# A nanobody against a SpoIIAA-like protein

The starting design is a 113-residue nanobody (VHH) set against a largely helical surface of a SpoIIAA-like protein from *Sediminitomix flava*.

Target: MMSETMEVLKNKYCSLFHNKETETLDCIWNSQSYYMPEDEFKRFLLQVVDISTQEDANYIFCDNREFLFTMDDHFHQWHDINVAIPLSQNMRKMAFVQSPDFFTQVSVEQIFEEDHGKNMPVRHFEDSEEAKAWLLQN

Starting nanobody: DVQLVESGGGLVQPGGSLRLSCAASESIAGFNAMAWYRQGPGEQRELVAVITNDERTGYADSVKGRFTISRDNAKNMVYLLMSNLRPEDTAVYYCNRNLRGPWGQGTQVTVSS

A model of the two together, with the target as the first chain:
């Protein structure tokens, strides 16, 4: 029986896939993210929040190996309120495969530092298979 | 909220050194990242150096090899040791936690002969 993994969103910078069996959203970035306007990133993230709630998706896998967007201080503050808090209401785990750019990767590491729910583990990995294995273990 | 107070700036000659200090009003041990930014005259604020709570460090290309960031969690201090200073390092330097505002007044570094 085939897994029902469906592409639920695609833009120039990212593809988002949903697997109903594992309740997982997979966000796969590409290198065009270097050129991504901040407003496009905000719009995408709000769509992720909406989809996670509507589809009752409890796990997020984020492949940042080609993610090159740099977040600044006002973006992190916006993200805390509009993304981190809402996601923490429904997410059980999030796994990130690390960006190769150090400043980008440290910026990503900060997005859940202010509003980490006690129950939502977030981990960062060098290897995508290790990230997936951790995300899907109970 | 947490207050970050920068100090240690001043006027130095090219090739000189300065050590900037950042005093935090609360424990910094819980902050994943501490950073230094700078803003030169008429320029945008730029990230210069980052240190994580597990001591990973990174630097802007323009300062790599000349600047060193460090943190002392016991004293709630972050430092920026600047060596071999150049006129283009002239800026107001700001300390930061978790790459978020608010911003303090910073400390002025001026490199001139």
């Amino acid at each position: 029986m085939m897994s029902e993994t469906m592409e639920v969103l695609k833009n120039k910078y990212c593809s988002l896939f949903h697997n109903k069996e594992t309740e997982t959203l997979d966000c796969i970035w590409n290198s065009q993210s270097y050129y991504m306007p901040e407003d496009e990133f905000k719009r995408f993230l709000l769509q992720v929040v909406d989809i996670s709630t509507q589809e009752d998706a409890n796990y997020i896998f984020c492949d940042n190996r080609e993610f090159l967007f740099t977040m600044d201080d006002h973006f992190h503050q916006w993200h805390d309120i509009n993304v981190a808090i809402p996601l923490s209401q429904n997410m059980r785990k999030m796994a990130f495969v690390q960006s190769p750019d150090f400043f980008t990767q440290v910026s990503v590491e900060q997005i859940f530092e202010e509003d980490h729910g006690k129950n939502m583990p977030v981990r960062h990995f060098e290897d995508s298979e290790e990230a997936k294995a951790w995300l899907l273990q109970n | 909220d947490v207050q970050l107070v920068e100090s240690g700036g001043g006027l130095v000659q090219p090739g000189g050194s300065l050590r900037l200090s950042c005093a935090a009003s609360e424990s910094i041990a819980g902050f994943n990242a501490m950073a230094w930014y700078r803003q030169g005259p008429g320029e945008q604020r730029e990230l210069v150096a980052v240190i994580t709570n597990d001591e990973r460090t990174g630097y802007a290309d323009s300062v790599k090899g000349r600047f060193t960031i460090s943190r002392d969690n016991a004293k709630n201090m972050v430092y920026l040791l600047m060596s071999n200073l150049r006129p283009e390092d002239t800026a107001v330097y700001y300390c930061n936690r978790n790459l978020r505002g608010p911003w303090g007044q910073g400390t002025q570094v001026t490199v001139s002969s």

Numbering runs sequentially along each chain and follows no antibody scheme. The nanobody's CDR2 and framework Leu47 cover a hydrophobic patch formed by target Phe102, Phe103 and Val106. CDR1 meets target Gln110 and Glu113, while CDR3 arginines form salt bridges with target Glu114 and Asp80.

All structures here are predictions, and every binding outcome is computed from them rather than measured. Each variant edits the reference, the best design so far, and is compared with it.

## CDR2 and the neighbouring loops

G58S is predicted to weaken binding greatly. Binder Gly58 only grazes target Phe102 and Phe103, and with serine the complex cannot be modelled reliably. Glycine may allow a backbone shape or close approach that a side chain disturbs.

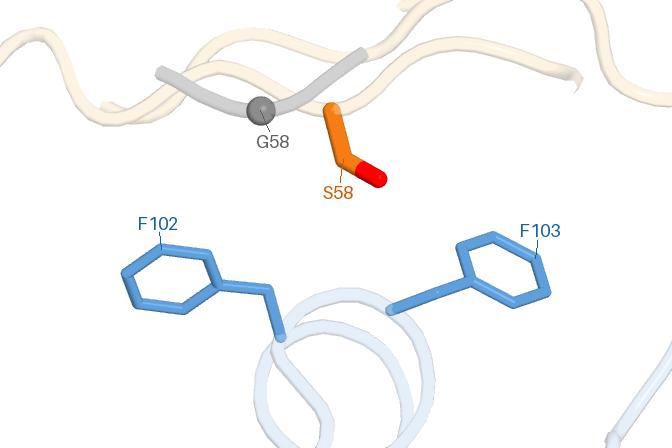
G58S beside target Phe102 and Phe103, with the old side chain gray, the new one orange and target residues blue. Only one of the repeated predictions is pictured each time, with dashes for its possible hydrogen bonds; the text counts only contacts that most of the models share.

T57S with R100P brings a large predicted loss. Binder position 57 stays peripheral, but proline in CDR3 rests against target Asp72, giving up arginine's salt bridge to Asp80 and its contacts with His76, Gln110 and Glu114. Losing these polar links is the likelier cause.

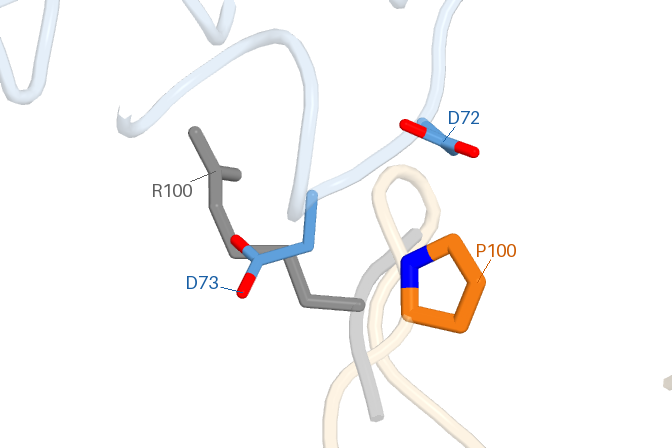
R100P near target Asp72 and Asp73, with the old binder laid onto the new pose.

A33I with R56F is predicted to bind far worse. No dependable pose emerges. Isoleucine adds bulk to CDR1 near target Val106 and Gln110, and phenylalanine cannot replace binder Arg56's salt bridge to target Glu109. Either could be responsible.

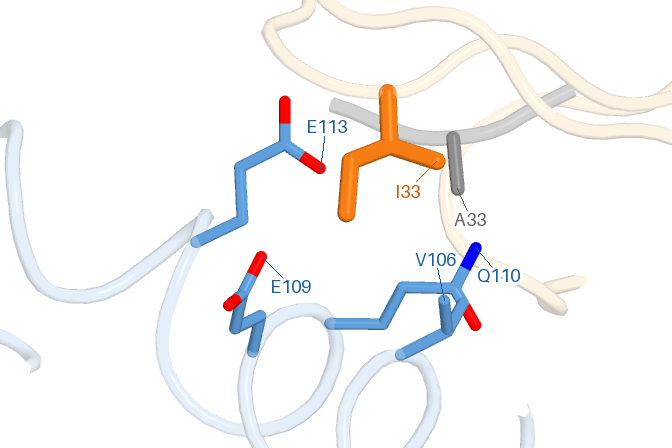
A33I beside target Val106, Glu109, Gln110 and Glu113.

T57K with N98F is predicted to strengthen binding. Binder Lys57, like threonine, only skims target Phe102. In CDR3, Phe98 trades asparagine's hydrogen bond with target Glu114 for packing against Val106 and Ser107 and a backbone hydrogen bond to Gln110. Covering this partly nonpolar helix face plausibly explains the gain, though neither edit is tested alone. Both enter the reference.

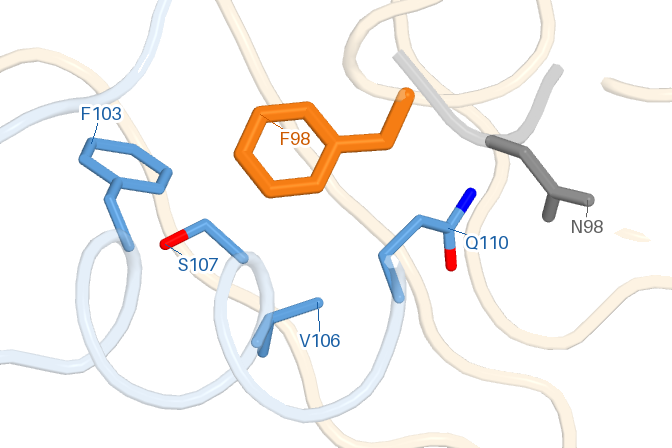
N98F among target Phe103, Val106, Ser107 and Gln110, with the old binder laid onto the new pose.

V50W with R97N is predicted to destabilize the complex severely. The pose becomes uncertain. Binder Val50 already sits against target Phe102 and Phe103, where tryptophan may be too large, although removing a CDR3 positive charge near an acidic surface could also matter.

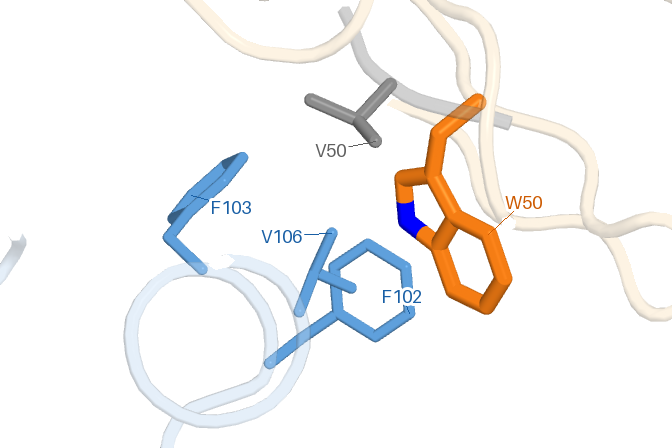
V50W beside target Phe102, Phe103 and Val106.

G58Y is predicted to bind worse. Tyrosine lies against target Phe102 and Phe103, but binder Val50 loses Phe103 and binder Thr52 loses Val106. The new ring seems to come at its neighbours' expense. Since the smaller serine fares even worse, bulk alone cannot explain the preference for glycine.

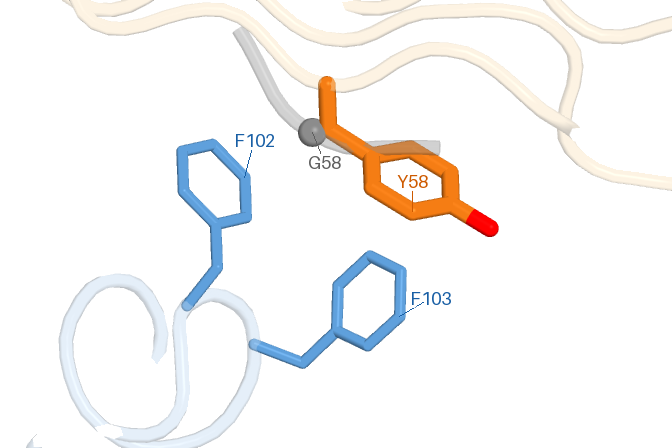
G58Y against target Phe102 and Phe103.

## CDR1, CDR3 and the target helix

N32Y gives a predicted gain. Binder Asn32 in CDR1 contacts target Glu109 and Glu113. Tyrosine keeps a hydrogen bond to Glu109, extends the packing across Val106, Gln110 and Glu114, and bonds to Glu114 through its backbone. A broad ring with a polar tip appears to suit this mixed surface, and Tyr32 joins the reference.

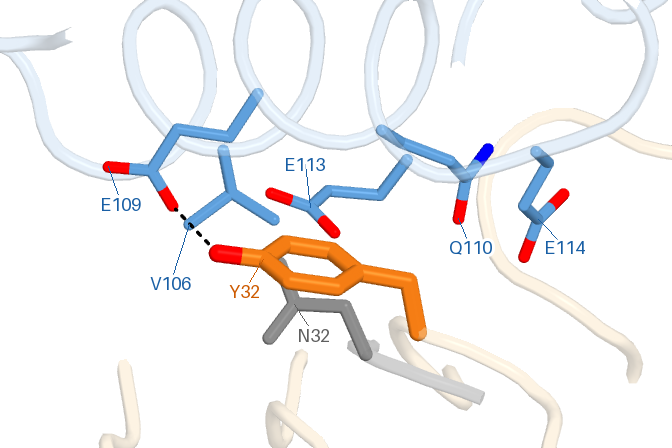
N32Y along target Val106, Glu109, Gln110, Glu113 and Glu114.

G58P with L99Y is predicted to weaken binding sharply. Proline touches target Phe102 and Phe103, while binder Val50 and Arg56 lose Phe102. In CDR3, tyrosine keeps leucine's contact with target Met71 but loses Ser107. Both sites are disturbed, so the blame cannot be assigned.

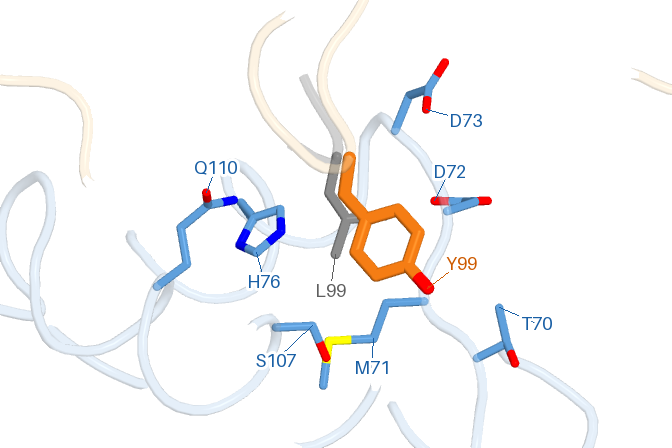
L99Y near target Met71, Asp73, His76, Ser107 and Gln110.

L99I leaves predicted binding about the same. Isoleucine meets target Met71 and Ser107 as leucine does, suggesting that either aliphatic shape fits. The reference keeps leucine.

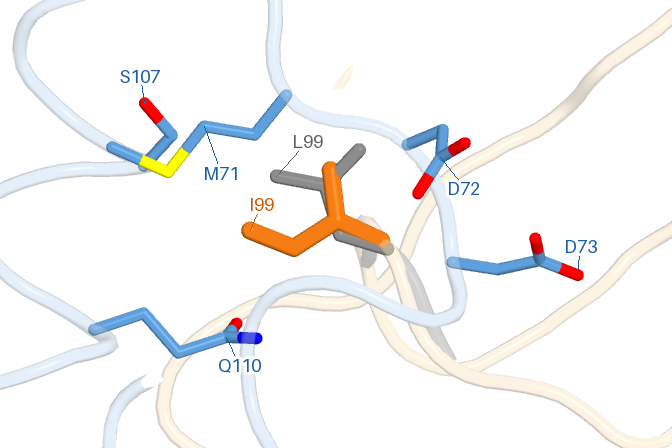
L99I near target Met71, Asp73, Ser107 and Gln110.

Y32P, L99I and R100E together are predicted to bind worse. Proline retains only target Glu113 from tyrosine's broad footprint. Binder Glu100 still bonds to target His76, but forfeits arginine's salt bridges, which in this reference reach Glu114 and Asp115. Because L99I alone is neutral, the other edits are the likelier causes.

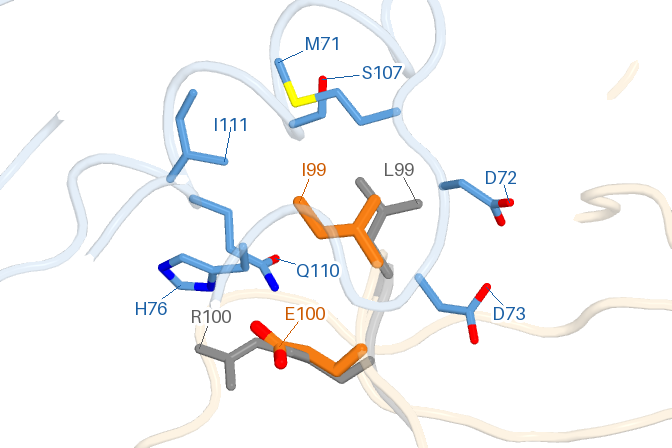
L99I and R100E near target Met71, Asp73, His76, Ser107 and Gln110.

V50L with F98P makes no clear difference to predicted binding. Proline keeps the backbone bond to target Gln110 but gives up Phe103, Val106 and Ser107. Meanwhile, binder Leu50 reaches Val106, and binder Leu99 gains backbone hydrogen bonds with target Phe75 and His76. These changes may offset each other, and neither edit is kept.

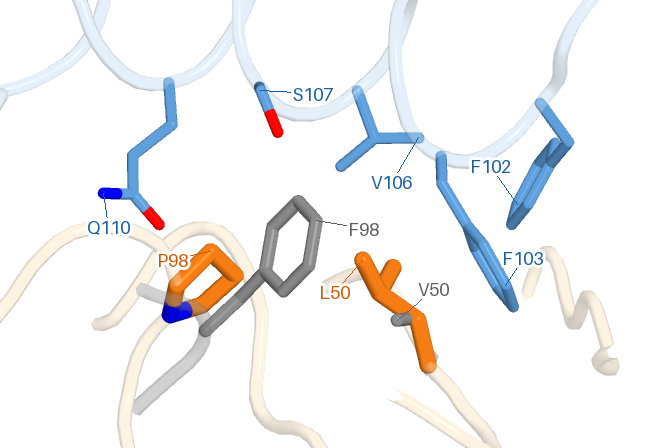
F98P and V50L near target Phe102, Phe103, Val106, Ser107 and Gln110.

K57R, F98Y and R100N produce a predicted loss. Binder position 57 remains marginal, and Tyr98 preserves most of phenylalanine's contacts while bonding to the backbone of target Phe103. The short, neutral Asn100 loses target His76, Glu114 and Asp115, making it the leading suspect.

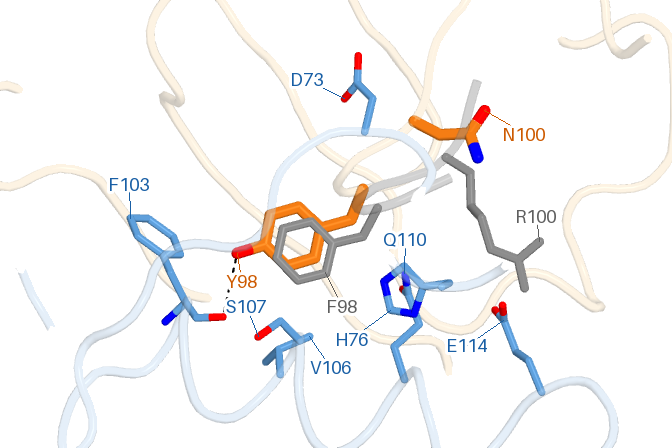
F98Y and R100N near target Asp73, His76, Phe103, Val106, Gln110 and Glu114.

F31L with A33P is predicted to destabilize the complex greatly. Binder position 31 loses its faint touch on target Glu114. Pro33 meets target Val106, but neighbouring Tyr32 loses both Val106 and Glu109. Proline's rigid backbone may reshape CDR1, though its effect is not isolated.

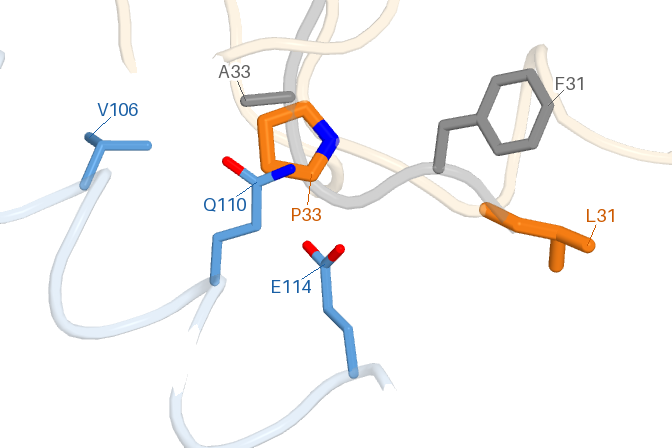
A33P and F31L near target Val106, Gln110 and Glu114.

F98H is predicted to weaken binding. Histidine keeps target Val106 and the backbone bond to Gln110, and adds a hydrogen bond to Ser107, but no longer packs against Phe103, Ser107 or Gln110. The polar bond apparently does not repay the lost nonpolar contact.

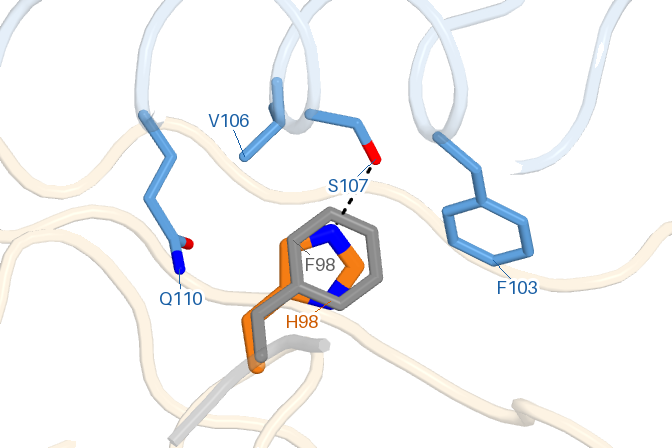
F98H among target Phe103, Val106, Ser107 and Gln110.

## The CDR2 edge and the acidic loops

Y59T is predicted to bind about as well as the reference. Both residues merely brush target Phe103. Elsewhere, binder Tyr37 and Arg45 engage target Asp73 and binder Ala33 bonds to Gln110, while binder Tyr32 and Val50 shed some packing. The edit is not kept.

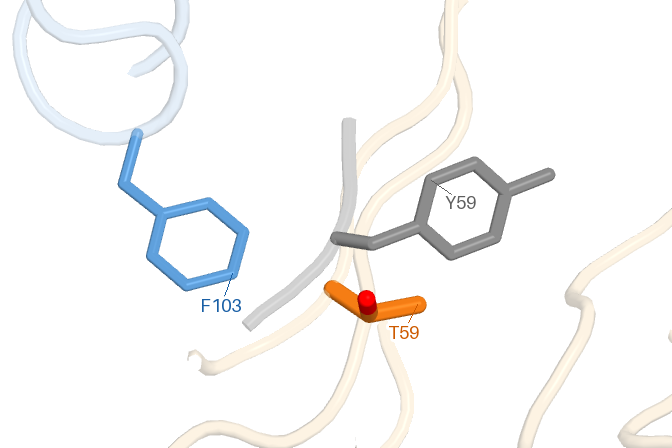
Y59T beside target Phe103.

Y59S, R100Y and P102R together are predicted to stabilize the complex. Binder Ser59 stays peripheral, and neither proline nor arginine at binder position 102 makes steady contact. Tyr100 retains target His76, replaces the salt bridges to Glu114 and Asp115 with hydrogen bonds, and pairs its backbone with that of Asp73. The shifts seen with Y59T recur, but brought no gain there. Tyr100 is thus a plausible contributor, though the edits are not separated. All three enter the reference.

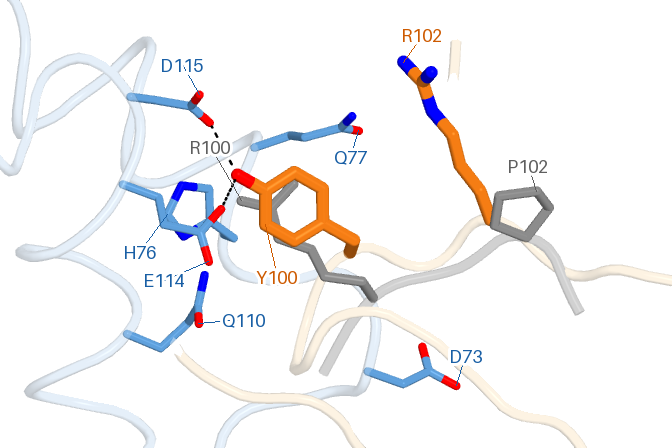
R100Y and P102R, with target Asp73, His76, Gln77, Gln110, Glu114 and Asp115.

R97T, Y100D and G101H lead to a large predicted loss. Threonine removes binder Arg97's salt bridge to target Glu114, and Asp100 replaces tyrosine's hydrogen bonds with a negative charge near that same glutamate. Binder His101 touches target Asp73 and His74, but the framework's Tyr37 and Arg45 lose Asp73. Lost pairing and charge repulsion probably combine, and the reference stands.

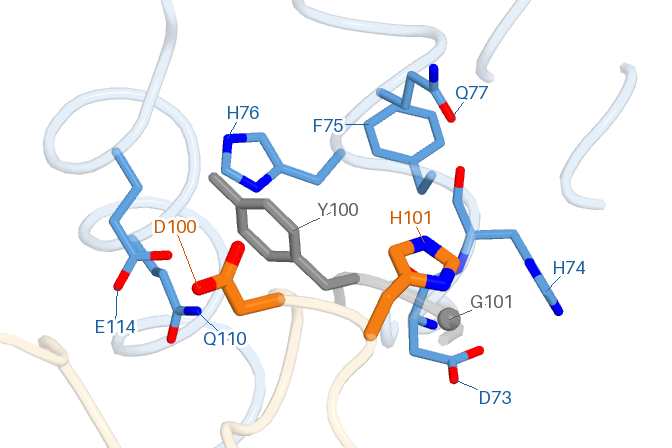
Y100D and G101H near target Asp73, His74, His76, Gln110 and Glu114.

## The assembled interface

The best design overall carries N32Y, T57K, Y59S, N98F, R100Y and P102R. It is predicted to bind far better than the start, and its interface is modelled with confidence.

Final nanobody: DVQLVESGGGLVQPGGSLRLSCAASESIAGFYAMAWYRQGPGEQRELVAVITNDERKGSADSVKGRFTISRDNAKNMVYLLMSNLRPEDTAVYYCNRFLYGRWGQGTQVTVSS

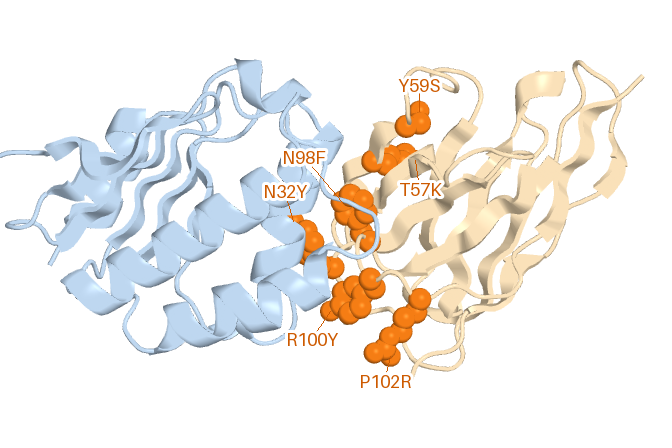
The final complex, with the target pale blue, the binder pale orange and side chains that differ from the start as orange spheres.

The predictions favor nonpolar cover for target Phe103 and Val106, supplied by binder Leu47, Val50, Thr52 and Phe98, with leucine or isoleucine at position 99 reaching target Met71. The clearest single gain comes from binder Tyr32, which combines packing and hydrogen bonding along target Glu109, Glu113 and Glu114.

Around this core, they favor positive charges and hydrogen-bond donors. Binder Arg45, Arg56 and Arg97 pair with target Asp73, Glu109 and Glu114, respectively. Binder position 100 appears to need a long donor, tyrosine or arginine, that spans target His76 and the nearby acids.

The predictions argue against replacing binder Gly58 or putting histidine at 98. With less certainty, because these edits come in combinations, they also disfavor enlarging Ala33, tryptophan at 50, proline at 32 or 33, and short or acidic side chains at 100.